Side-chain replacements in a minibinder for a pentatricopeptide repeat protein

The target is a putative pentatricopeptide repeat (PPR) superfamily protein from Pentapetalae.

Target sequence: MTKCFSLTATRDWCFRYSFSNAGLRSSKTDLGVGTVMHVWAPKAHIKSKPTLILIHGIGANAMWQWNDFISPLMSRFNVYVPDLLFFGDSYTTRPERSEQFQAQCVMRVMEAHGVMVMNVIGISYGVFVGYSMAAQFKERVKKLVLCCGGVCMEEKDMDEGMFMLRKTAIR

Starting binder sequence: GAGIIIIDNNDDGTRDVYALGDDLSGDAVLSNLKADPDTGTITFDATYEDKDGNEVTLKDVEVEFPEN

All structures and binding effects described here come from computation, and none is an experimental result.

The binder mutant Phe65Thr is much less likely to bind than the starting design, by the model. Phe65, in a loop, lies against the target's Leu52, Phe77, Asn119, Ile121, Lys143 and Val145, whereas threonine reaches only Phe77. The small, polar side chain probably leaves this largely nonpolar patch poorly covered.

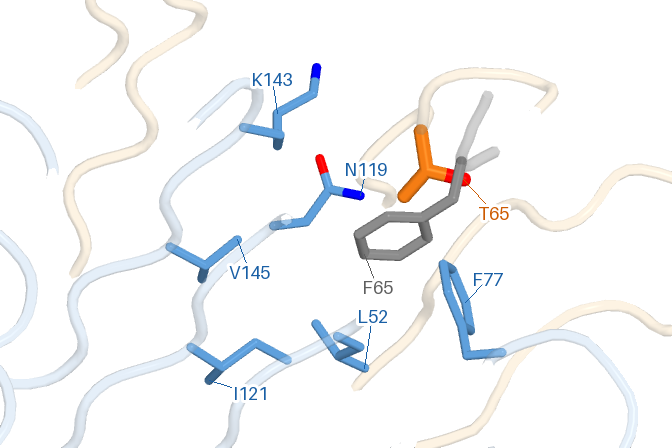
Phe65Thr beside Leu52, Phe77, Ile121 and Val145, with the old side chain gray, the new one orange and target residues blue. Here and below, any dashes link polar atoms that lie close in one sampled model; a bond that most other predictions lack is treated as absent in the text.

Ala19Pro is predicted to be neutral. Ala19, in the binder's second strand, has no lasting contact with the target, and proline only grazes the target's Ala169.

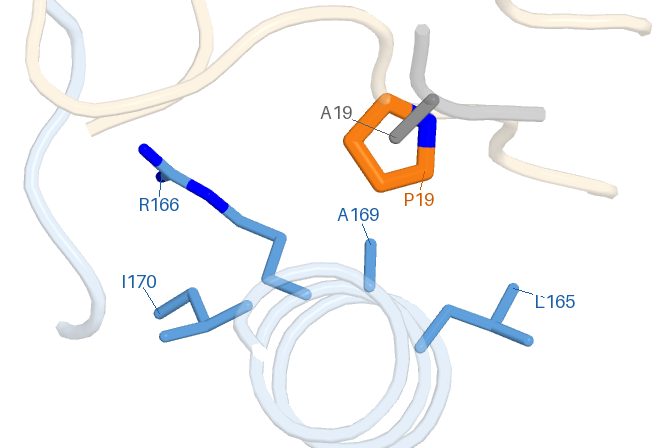
Ala19Pro near the target's Leu165, Arg166, Ala169 and Ile170.

Asp8Glu + Ala35Arg gives a large predicted loss. In the starting design, Asp8 on the first strand forms a salt bridge with the target's Lys143, and Ala35 in a loop rests on the target's Leu73. The mutant cannot be placed reliably on the target, so its contacts are unknown, and either replacement could be responsible.

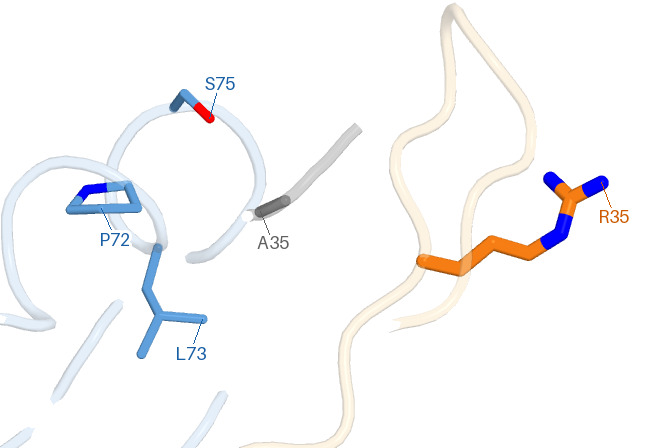
Ala35Arg, overlaid on the earlier pose, near the target's Pro72, Leu73 and Ser75.

Asp27Thr + Asp38Tyr comes out far behind in the prediction. Both are loop positions: Asp27 lies against the target's Gly149 and hydrogen-bonds to the backbone of Gly150, while Asp38 only brushes the target's Arg76. Again there is no dependable model of the complex, and the two effects cannot be separated.

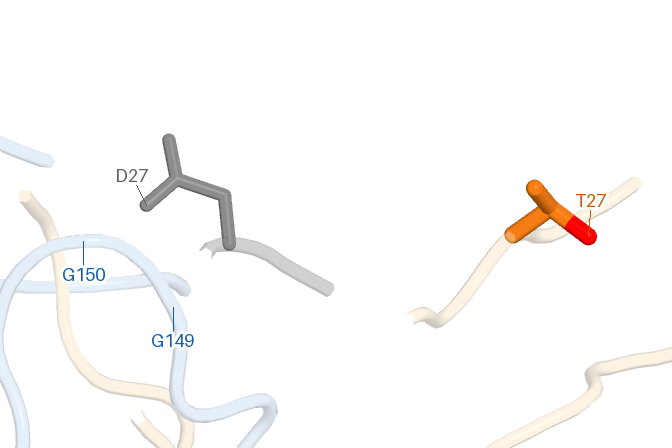
Asp27Thr, overlaid on the earlier pose, beside the target's Gly149 and Gly150.

Gly26Ser makes no appreciable difference to predicted binding. The loop glycine just reaches the target's Gly149 and Gly150, and serine forms a backbone hydrogen bond with Gly150. An extra hydrogen bond need not help, since its partners must give up bonds to water.

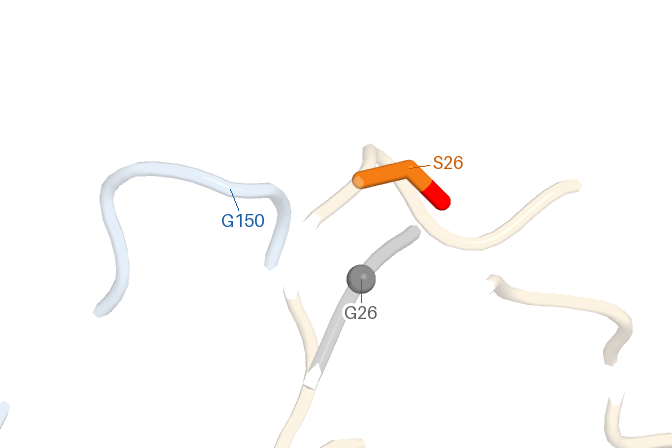
Gly26Ser beside the target's Gly150.

Leu33Glu is predicted to weaken binding greatly. Leu33 extends from a loop onto the target's helical residues Phe69 and Leu73. The mutant has no reliable pose, but a likely explanation is the cost of burying a carboxylate against nonpolar side chains.

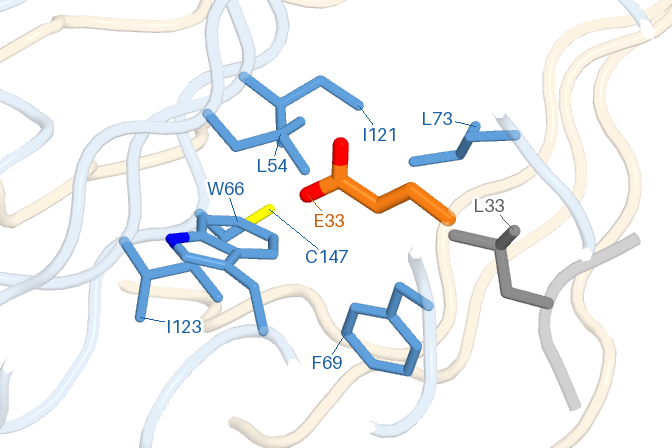
Leu33Glu, overlaid on the earlier pose, among target residues including Phe69, Leu73 and Ile121.

Arg15Glu leaves the prediction about where it was. Arg15, on the second strand, makes only glancing contact with the target's Tyr131. Glutamate forms a salt bridge with the target's Lys138, which also bonds to the backbone of binder Gly13, to no evident advantage. The starting sequence remains the best design so far.

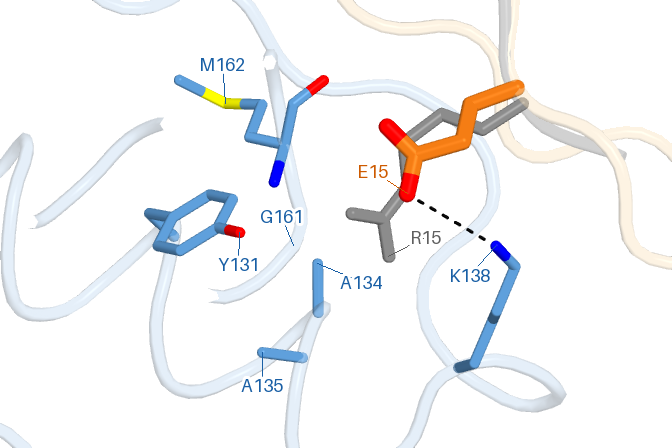
Arg15Glu near the target's Tyr131 and Lys138.

Ala35Val produces a predicted gain. Alanine touches only the target's Leu73, but valine spreads across Pro72, Leu73 and Arg76 of the same helix. The backbone of binder Pro37 now hydrogen-bonds to Arg76, and binder Ile4 and Ile5 gain packing against the target's Cys147 and Leu146. The branched side chain probably seats the loop more snugly. Val35 is carried forward in the best design so far.

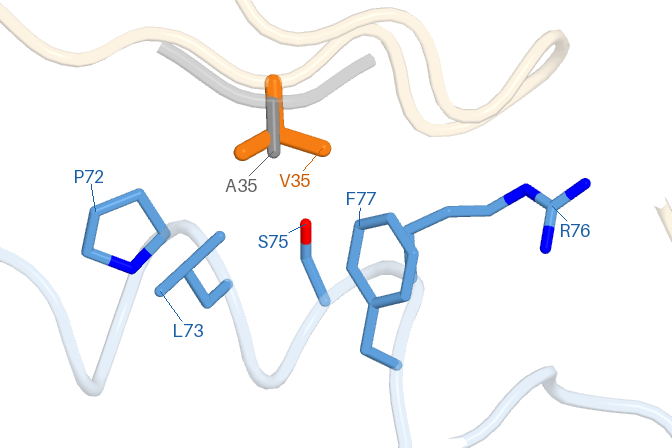
Ala35Val against the target's Pro72, Leu73 and Arg76.

Ile4Leu comes out behind the Val35 design in the prediction. Both side chains meet the target's Cys147. Elsewhere, binder Gly26 gains a backbone bond to the target's Gly150, and binder Val17 loses contact with the target's Met158. These shifts offer no clear explanation, although isoleucine, which branches at its beta carbon, generally suits a strand better than leucine does.

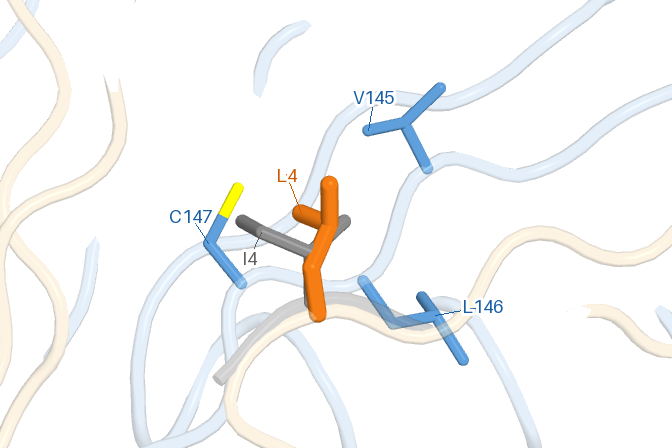
Ile4Leu beside the target's Val145, Leu146 and Cys147.

With Ile6Val + Leu33Phe, the binder is much less likely to bind, by the model. Valine packs against the target's Lys143, which Ile6 hardly reaches. Leu33 by now covers the target's Phe69, Pro72 and Leu73, but phenylalanine keeps only Phe69. Binder Arg15 also loses a hydrogen bond to the target's Tyr131, and binder Phe44 leaves the target's Val145. The rigid ring may fit poorly, though a contribution from Val6 cannot be excluded.

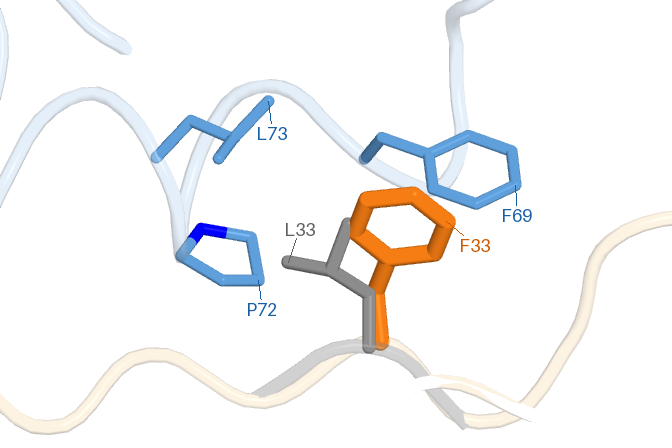
Leu33Phe beside the target's Phe69, Pro72 and Leu73.

Ile7Thr is predicted to be strongly deleterious. Ile7, in the first strand, pairs through its backbone with the target's Leu144 and packs against Tyr131, Leu144 and Met158. Threonine preserves the backbone bond but loses that packing. Binder Ile4 and Ile5 also lose contact with the target's Cys147 and Cys148, and new contacts elsewhere do not compensate. Strand pairing apparently needs the support of a hydrophobic side chain here.

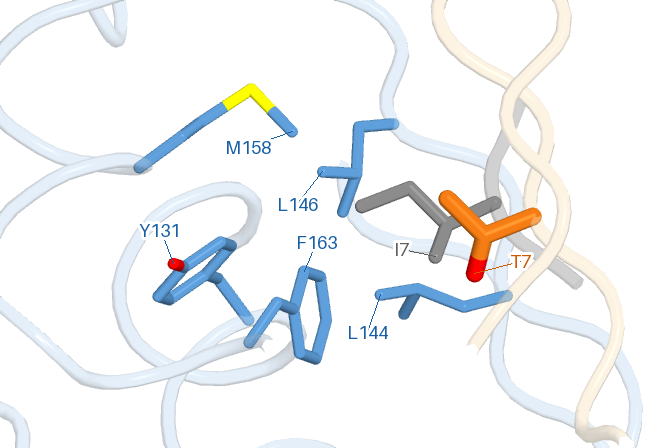
Ile7Thr among target residues including Tyr131, Leu144 and Met158.

A large predicted loss follows from Thr14Tyr + Val35Ser. Tyrosine, like Thr14 in the second strand, rests on the target's Met164. Serine only skims the target helix that Val35 covers, and the bond from binder Pro37 to the target's Arg76 disappears, as does packing between binder Phe44 and the target's Val145. The contacts point toward Ser35, but Tyr14 may share the responsibility.

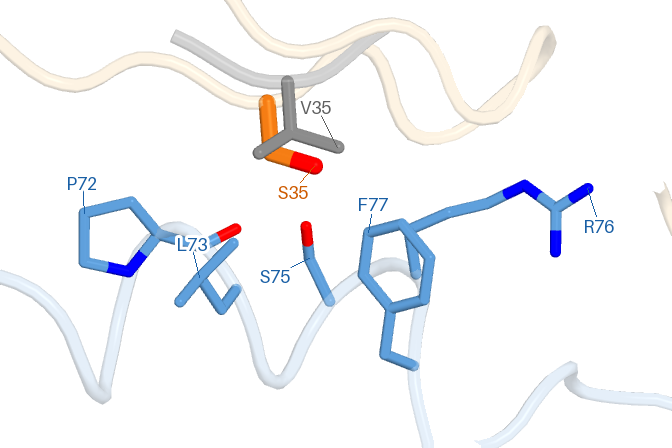
Val35Ser near the target's Pro72, Leu73, Ser75 and Arg76.

Gly3Pro + Gly40Asn is predicted to strengthen binding. Proline retains Gly3's backbone hydrogen bond with the target's Cys148 and may stiffen the loop. Gly40, also in a loop, scarcely meets the target's Arg76 and Phe77, whereas asparagine hydrogen-bonds to Arg76 and packs against Pro50 and Phe77. Binder Asn68 gives up its contact with Pro50. Either replacement could account for the gain, and both join Val35 in the best design so far.

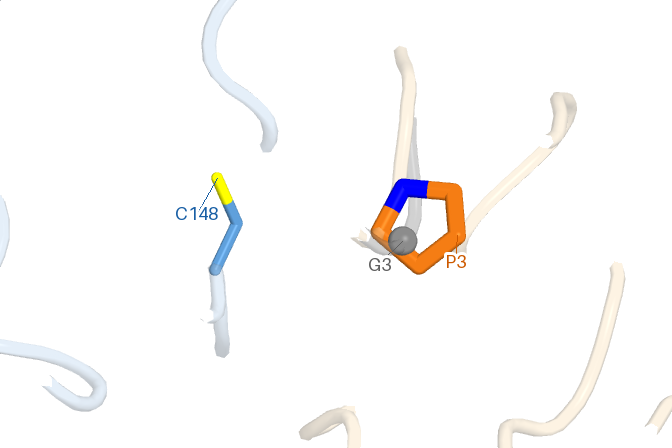
Gly3Pro beside the target's Cys148.

On this new background, Arg15Glu + Thr39Ser is neutral in the prediction. Glutamate trades Arg15's hydrogen bonds to the target's Tyr131 and the Met158 backbone for a salt bridge with Lys138. Ser39 keeps Thr39's bond to the target's Arg76, as expected for an interaction made through the binder's backbone.

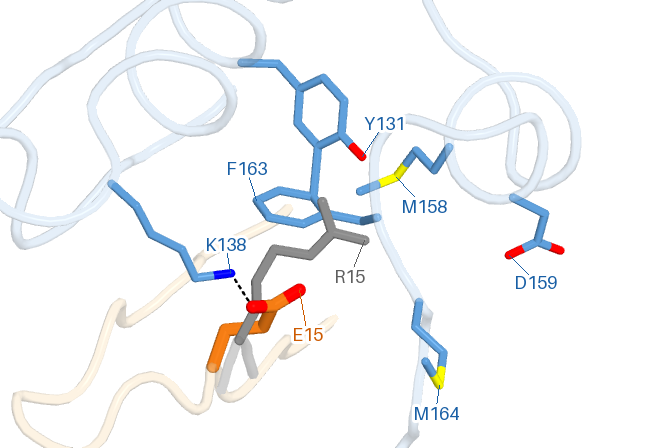
Arg15Glu near the target's Tyr131, Lys138 and Met158.

Leu33Ile + Val35Thr brings neither a predicted gain nor a loss. Isoleucine holds the target's Phe69 and Leu73 but lets go of Pro72. Threonine, shaped much like valine, still packs against Leu73 and Arg76, and it hydrogen-bonds to Ser75 and the Pro72 backbone. Together with the alanine and serine results, this suggests that a compact, branched shape suits position 35.

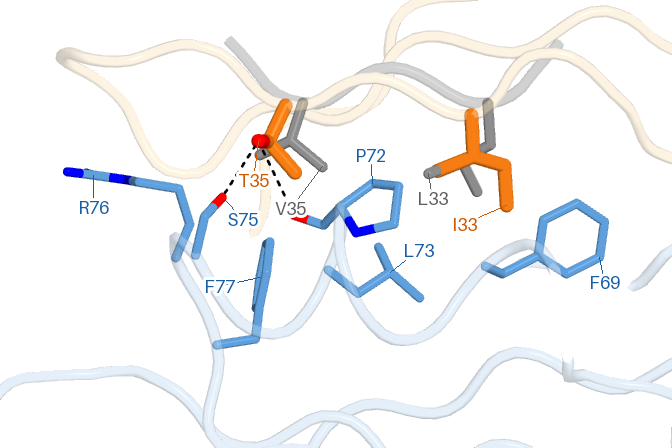
Leu33Ile + Val35Thr along the target's Phe69, Pro72, Leu73, Ser75 and Arg76.

Gly1Gln + Leu33Val comes out level with the best design so far in the prediction. Gly1 lies just within reach of the target's Glu154, while glutamine contacts Cys152 and bonds to the Met153 backbone. Val33 retains the target's Phe69 and Leu73 without Pro72, suggesting again that the Pro72 contact is dispensable at this position.

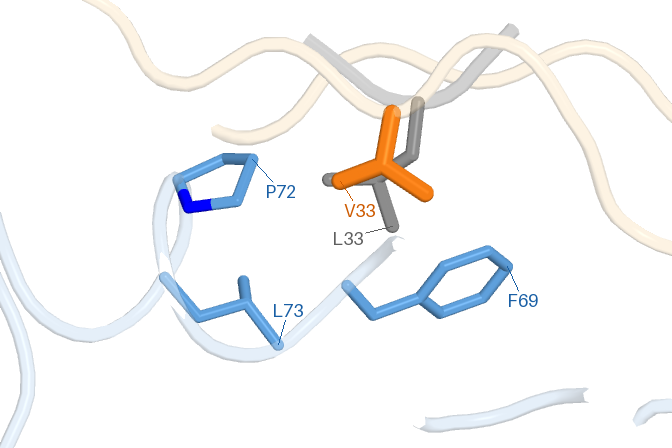
Leu33Val beside the target's Phe69, Pro72 and Leu73.

The best design overall carries Gly3Pro + Ala35Val + Gly40Asn. By the model, it is far more likely to bind than the starting design, and its interface is predicted with confidence.

Final binder sequence: GAPIIIIDNNDDGTRDVYALGDDLSGDAVLSNLKVDPDTNTITFDATYEDKDGNEVTLKDVEVEFPEN

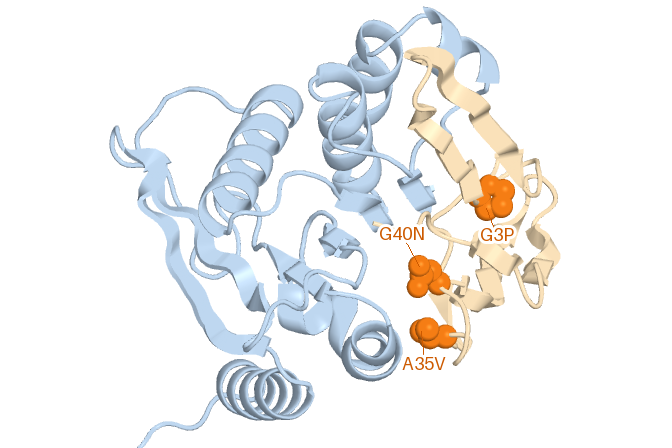
The whole final complex, with the target pale blue, the binder pale orange and the side chains that differ from the start as orange spheres.

For this target, the predictions favor a binder strand that pairs with the backbone from Lys142 to Cys148, supported by isoleucine at binder positions 4 and 7. Binder Asp8 and Asp11 complement the target's Lys143 and Lys142, although their separate importance is untested. Binder position 65 favors a large hydrophobic group, here phenylalanine, over the target's Leu52, Phe77, Ile121 and Val145.

Along the target helix from Phe69 to Arg76, the predictions favor an aliphatic residue at binder position 33 and a small branched one, valine or perhaps threonine, at 35. Pro3 and Asn40 are favored as a pair, and position 15 accepts either charge. The replacements to avoid are threonine at 7 or 65, glutamate at 33 and leucine at 4. Phenylalanine at 33, serine or arginine at 35 and the loss of Asp27 are also suspect, though each is seen only alongside another change.